Varying a minibinder against a ricin B lectin domain

A phenylalanine in a surface loop marks the binding site on the target, a ricin B lectin domain-containing protein from Polyporaceae. Facing it is a helical minibinder of 70 residues. All structures and binding effects described here are computed rather than measured, and may be mistaken.

Target sequence: MTVQIKPSHTYRFIHAKSRAVLDLSMADFKSVAAGTWADSDNQKWVAERARSVPETGATRWTFRNVATGLYLGIDGVPRSAARVAATRTETEWDVRPDREDPAALRVVVPTARLALQLGDKGTPQQGAPAMLWENRDGEDQRWQLEEDKRSY

Starting binder: SPKLTGEERRRLQRKLKRLRNLFAAYNRQLNELREKGLTAPEDKAELERLKREYLETYDKIEAVEARLAQ

Co-folded model of the target and the binder:
């Protein structure tokens, strides 16, 4: 069952195909990649409502890393193959149900046709980078957000 | 900026490690304060102070990273 996002609540991003989580590197405070769930703060992200309100009225989200306070963002210009990284400033994300898998969510850049995935193709290995890819109905772009008990 | 010697590079790398530890410590203090609920005026003032320290530390990290990238 897909979890409804609650402001100030904390989540892990589980990649549906590989079961890896989004893991912020504590070595550089920037690299976001596939990690094995370790219940550590660098794998936990606080959801907040984005400040902008689109004409549709849909809620968009920002995600702040528990370990560093840095945001789930984009390294450079949003484009296909761009790295997803921790950034000082917020990036707005649209989280919506997958059209083909009702148990999955897609994490999308709302102003572009780009979705969050791990690696470029196939089953991601440990350490596969988080990246943006063209928003398509693909397994690599399916996620589950699971709530942690702590709020910040 | 002049090119870094090996010793200068190692010194900056140690400084970067210390700055990252300090940055994470400020973030933990911010999280603790947020968990309290930020109801009192002194808590809000403390939050703003911690945010300044946090952001100043981030700026120092960026400066060291820029120096190391040369």
């Amino acid at each position: 069952m897909t979890v409804q996002i609650k402001p100030s609540h904390t989540y892990r991003f589980i990649h549906a195909k590989s079961r890896a989580v989004l893991d912020l590197s504590m070595a550089d405070f920037k690299s976001v990649a596939a990690g094995t769930w370790a219940d550590s703060d660098n794998q936990k992200w606080v959801a907040e409502r984005a400040r902008s309100v689109p004409e549709t009225g849909a809620t968009r989200w920002t995600f702040r890393n528990v370990a560093t306070g840095l945001y789930l963002g984009i390294d450079g210009v949003p484009r296909s193959a761009a790295r997803v990284a921790a950034t000082r400033t917020e990036t707005e994300w649209d989280v919506r149900p997958d059209r083909e898998d009702p148990a999955a969510l897609r994490v999308v850049v709302p102003t572009a046709r780009l979705a969050l995935q791990l690696g470029d193709k196939g089953t991601p290995q440990q350490g596969a980078p988080a990246m943006l890819w063209e928003n398509r109905d693909g397994e690599d772009q399916r996620w589950q957000l699971e709530e942690d008990k702590r709020s910040y | 900026s002049p090119k870094l010697t090996g010793e200068e590079r190692r010194r900056l790398q140690r400084k970067l490690k210390r700055l990252r530890n300090l940055f994470a410590a400020y973030n933990r203090q911010l999280n603790e304060l947020r968990e309290k609920g930020l109801t009192a005026p002194e808590d809000k003032a403390e939050l703003e102070r911690l945010k300044r320290e946090y952001l100043e530390t981030y700026d120092k990290i960026e400066a060291v990273e820029a120096r190391l990238a040369q």

The binder's first helix runs past that phenylalanine, Phe29, and along the target's Val66 to Leu70 stretch toward Arg150 and Tyr152. Its second helix meets the same stretch and the target's Arg88. Each candidate mutates the reference, meaning the best binder so far, and is compared with it.

According to the structural model, Arg20Lys leaves binding essentially unaffected. On the first helix, lysine keeps arginine's hydrogen bond to the target's Ala27 backbone and its contact with Phe29, though it no longer rests against Asp28. Either long, positive side chain seems to serve. The reference keeps arginine.

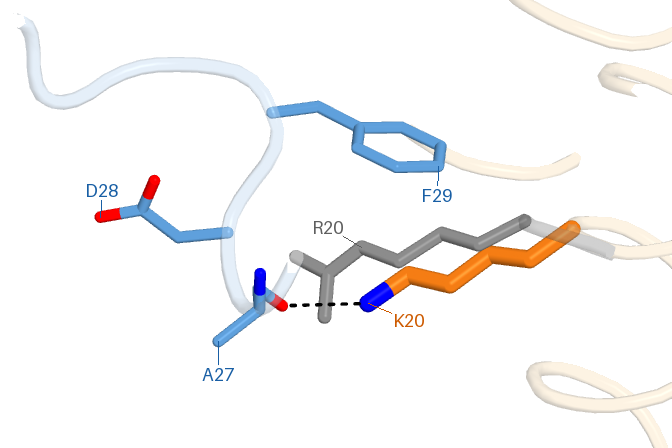
Arg20Lys, with the old side chain in gray, the new one in orange, and target residues Ala27, Asp28 and Phe29 in blue. These views use one predicted model apiece and draw its polar contacts as dashes; the discussion ignores those that don't recur across predictions.

The Tyr54Asn candidate is set against the reference, and its predicted binding is far inferior. From the second helix, tyrosine hydrogen-bonds to the target backbone at Thr68 and Gly69 and lies against Gly69. Asparagine only grazes Thr68, so it is probably too short to put its polar group to use.

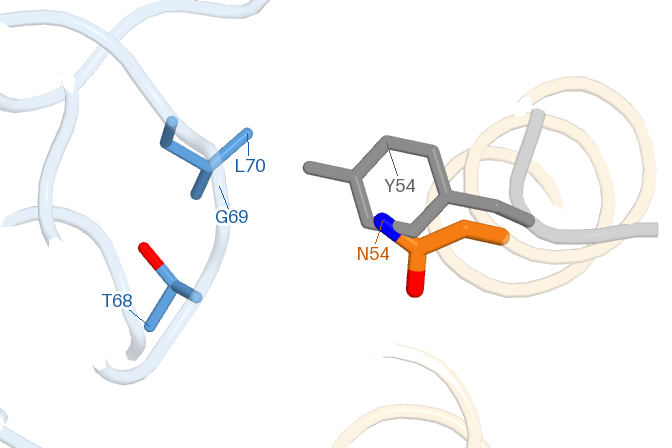
Tyr54Asn beside target residues Thr68, Gly69 and Leu70.

Should Leu30Met be made, recognition of the target is expected to improve. Neither side chain at this first-helix position touches the target steadily. The binder's Tyr54 gains contact with the target's Thr68, which may reflect an indirect adjustment, but the cause is unclear. Met30 is carried forward in the new reference.

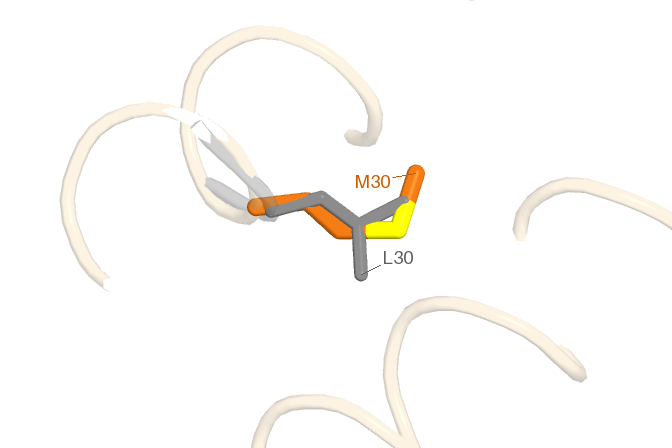
Leu30Met, with no target residue near enough to be drawn.

In the model, Phe23Val with Asn27Asp greatly decreases binding, and the candidate cannot be placed reliably on the target. Both positions lie on the first helix. The binder's Phe23 normally nestles among target residues Phe29, Thr68 and Leu70, while its Asn27 hydrogen-bonds to the target backbone at Val66, Ala67 and Gly69. Valine fills less space, and aspartate lacks the amide that donates hydrogen bonds. Either could be responsible.

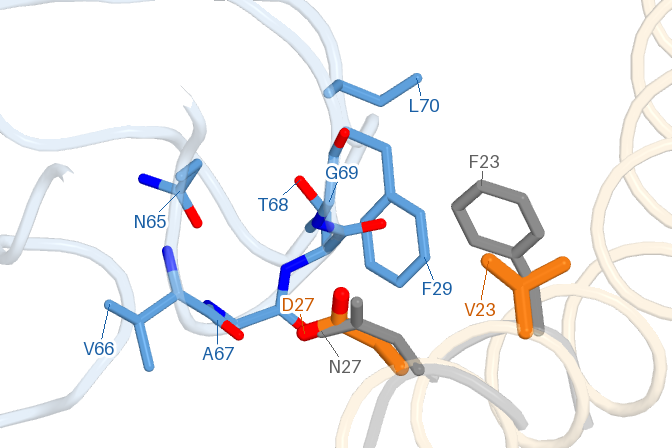
Phe23Val and Asn27Asp laid onto the reference pose, with target residues Phe29 and Asn65 through Leu70.

A candidate carrying Phe23Thr and Arg34Tyr is compared with the reference, and its computed binding is much weaker. No dependable arrangement emerges. Threonine removes the binder's ring at position 23, while tyrosine replaces a first-helix arginine that lay against the target's Tyr152, near the like-charged Arg64. The two effects cannot be separated.

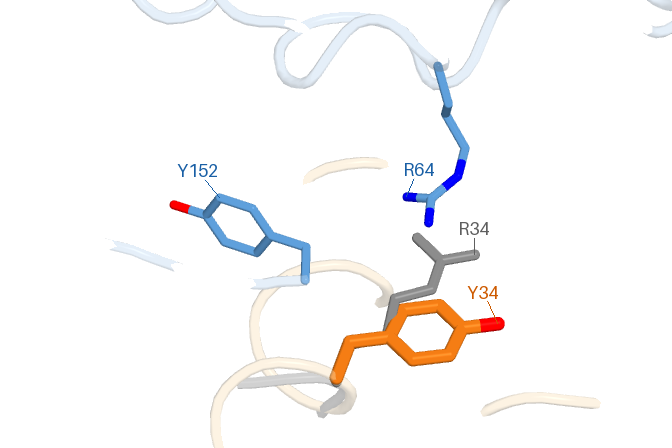
Arg34Tyr laid onto the reference pose, with target residues Arg64 and Tyr152.

If Asn27Met is made, recognition is predicted to deteriorate sharply. The binding geometry becomes uncertain. Methionine's side chain cannot reproduce asparagine's hydrogen bonds to the target's Val66, Ala67 and Gly69, which suggests that this stretch of backbone needs a polar partner.

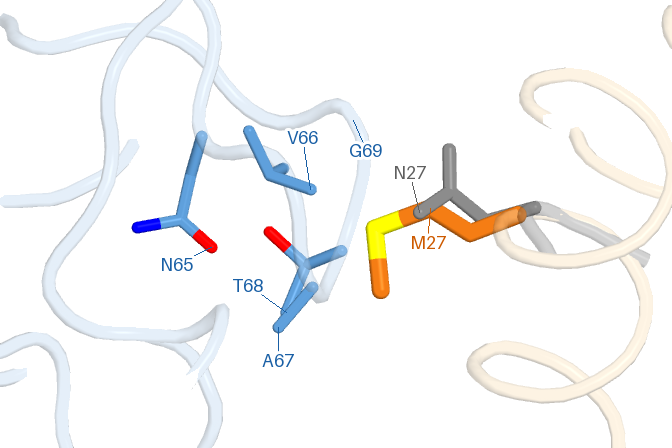
Asn27Met laid onto the reference pose, with target residues Asn65 through Gly69.

According to the model, Arg20Pro together with Arg34Met decreases binding severely. This candidate has no trustworthy placement either. Proline cannot reach the target's Ala27 as arginine did and tends to disrupt helices, while methionine changes the side chain facing the target's Tyr152. The pair alone does not show which matters more.

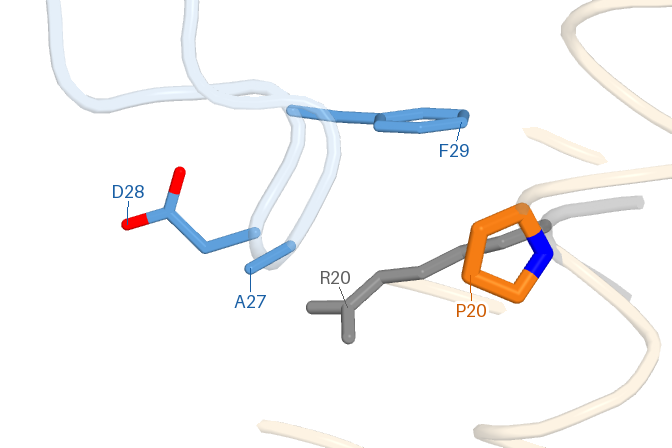
Arg20Pro laid onto the reference pose, with target residues Ala27, Asp28 and Phe29.

Set against the reference, Tyr54Thr shows far poorer predicted binding. Threonine makes no lasting contact, giving up tyrosine's hydrogen bonds and packing at the target's Thr68 and Gly69. As with asparagine, reach is the likely problem. New contacts from binder Ala24 to target Phe29 and from binder Glu62 to target Arg88 do not make up the loss.

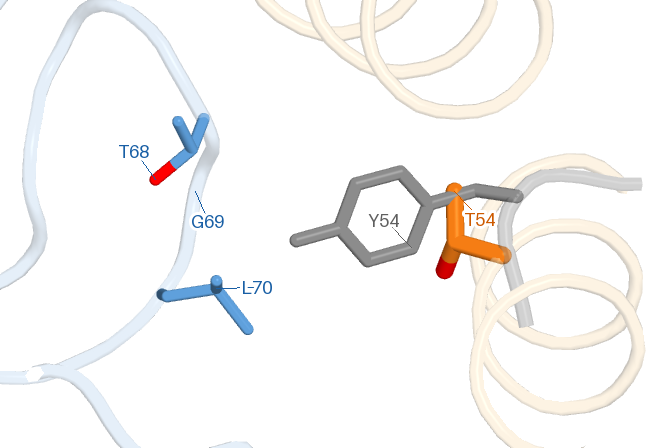
Tyr54Thr beside target residues Thr68, Gly69 and Leu70.

Should Glu65Tyr be made, recognition is expected to deteriorate. This second-helix glutamate only brushes the target's Asp28, and tyrosine does little more at Ala27 and Asp28. The binder's Arg20 loses its packing against target Asp28, but other contacts appear, so the interface offers no clear explanation.

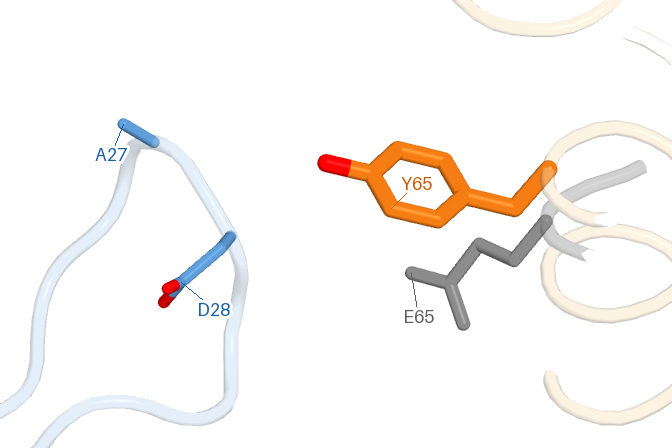
Glu65Tyr near target residues Ala27 and Asp28.

The model indicates that Asn27Ala with Tyr54Lys strongly decreases binding. Alanine still touches the target's Thr68 but forfeits asparagine's bonds to the backbone. Lysine keeps a hydrogen bond to the Thr68 backbone while losing the bond to Gly69 and the ring's packing. Both mutations loosen the hold on the same target segment, so both may contribute.

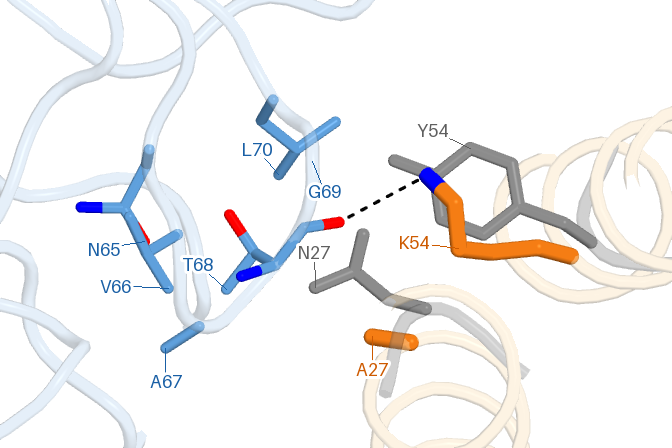
Asn27Ala and Tyr54Lys beside target residues Asn65 through Leu70.

The candidate with Arg34Gln and Glu35Leu is weighed against the reference, and its modelled binding is inferior. Glutamine removes a positive charge near the target's Arg64 but also loses contact with Tyr152. Next along the first helix, leucine reaches that tyrosine but gives up glutamate's salt bridge to the target's Arg150. The binder's Asn27 also loses its bond to target Gly69. Together, the losses seem to outweigh any relief of repulsion.

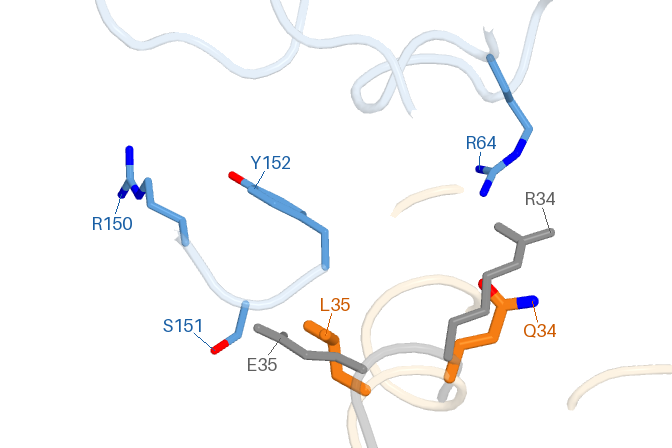
Arg34Gln and Glu35Leu with target residues Arg64, Arg150, Ser151 and Tyr152.

Should Ala24Val and Asp59Pro be made, recognition is predicted to improve. On the first helix, alanine hardly reaches the target's Phe29, whereas valine sits against the ring. On the second, proline gives up aspartate's salt bridge with the target's Arg88. The bond from binder Asn27 to target Gly69 also goes. Added hydrophobic contact is a plausible source of the gain, although neither mutation is tested alone. Both pass into the new reference.

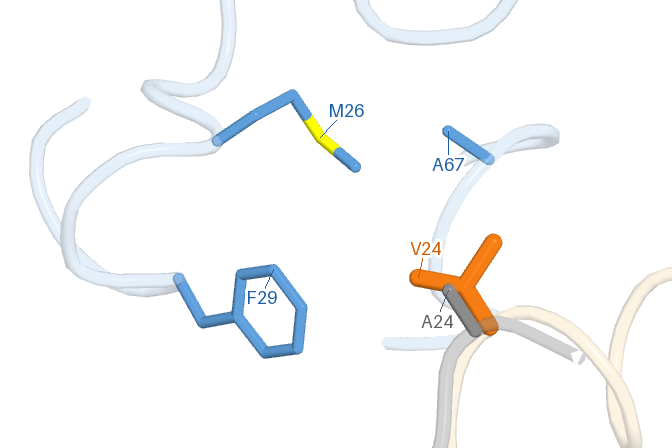
Ala24Val with target residues Met26, Phe29 and Ala67.

According to the structural model, Arg20Pro on its own greatly decreases binding. Proline still touches the target's Phe29 but loses the Ala27 hydrogen bond and the Asp28 contact. The binder shifts, and its Phe23 comes away from target residues Phe29, Thr68 and Leu70. A distorted helix could explain how the damage spreads to the next turn.

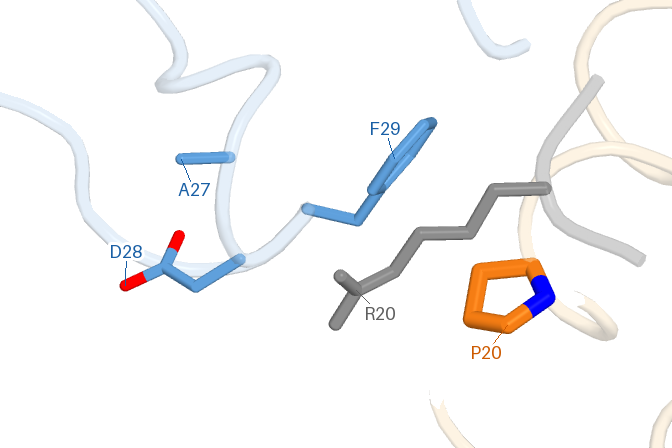
Arg20Pro beside target residues Ala27, Asp28 and Phe29.

When Phe23Trp is set against the reference, its predicted binding is weaker. Tryptophan keeps contact with the target's Phe29 and Leu70 but not Thr68, and the binder's Tyr54 loses its hold on target Gly69. The larger ring probably fits less well and disturbs the neighbouring contacts.

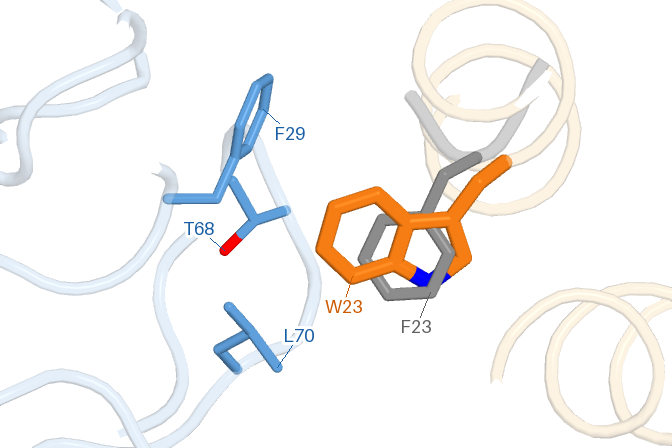
Phe23Trp among target residues Phe29, Thr68 and Leu70.

If Tyr54His and Pro59Asp are made, recognition is expected to continue roughly unaltered. Histidine keeps a hydrogen bond to the target's Thr68 backbone and lies against Gly69, preserving part of tyrosine's role, while aspartate restores the salt bridge to target Arg88. A polar ring may suffice at position 54, or a loss there may be offset at position 59. Neither mutation is kept.

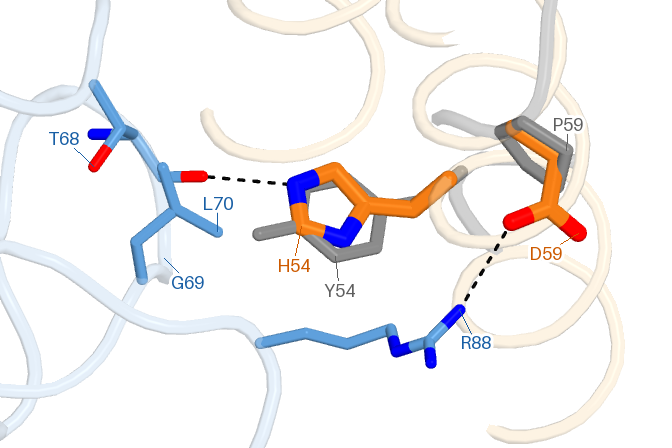
Tyr54His and Pro59Asp with target residues Thr68, Gly69, Leu70 and Arg88.

In the model, Arg20Val decreases binding by a wide margin. Valine touches the target's Phe29 but loses Ala27 and Asp28, and the binder's Val24 no longer rests on that ring. Since lysine lost the Asp28 contact at no evident cost, the more likely needs are length, positive charge and the backbone hydrogen bond.

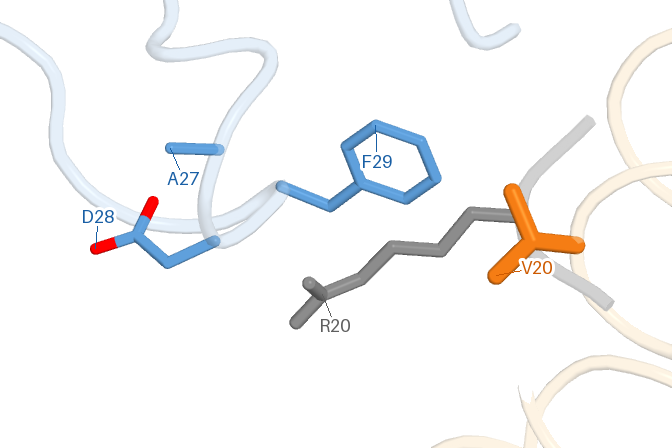
Arg20Val beside target residues Ala27, Asp28 and Phe29.

The best design overall carries Leu30Met, Ala24Val and Asp59Pro. It is predicted to bind far better than the starting binder, and its interface is modelled with confidence.

Final binder: SPKLTGEERRRLQRKLKRLRNLFVAYNRQMNELREKGLTAPEDKAELERLKREYLETYPKIEAVEARLAQ

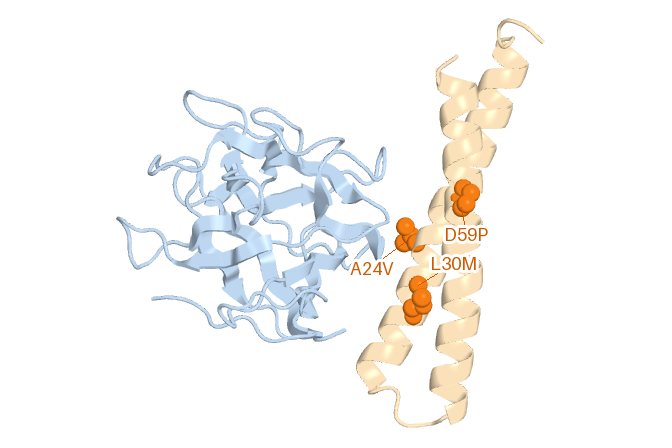
The final complex, with the target in pale blue, the binder in pale orange, and the side chains changed by Leu30Met, Ala24Val and Asp59Pro as orange spheres.

For this target, the predictions favor a binder that combines hydrogen bonds to the backbone with snug packing around Phe29. On the binder's first helix, that means a long, positive side chain at 20, phenylalanine rather than tryptophan at 23, and asparagine at 27. On the second, it means a ring that can hydrogen-bond at 54, either tyrosine or possibly histidine. Methionine is favored at 30 despite making no steady target contact, and valine at 24 is favored together with proline at 59.

The binder's Arg34 and Glu35, facing the target's Tyr152 and Arg150, fare better than the replacements tried. Its Asn31 and Tyr58 also sit in the interface but are never varied. The predictions argue against proline or valine at 20, short polar side chains at 54, and any residue at 27 that cannot donate hydrogen bonds. Small side chains at 23 also look risky, though they appear only alongside other mutations.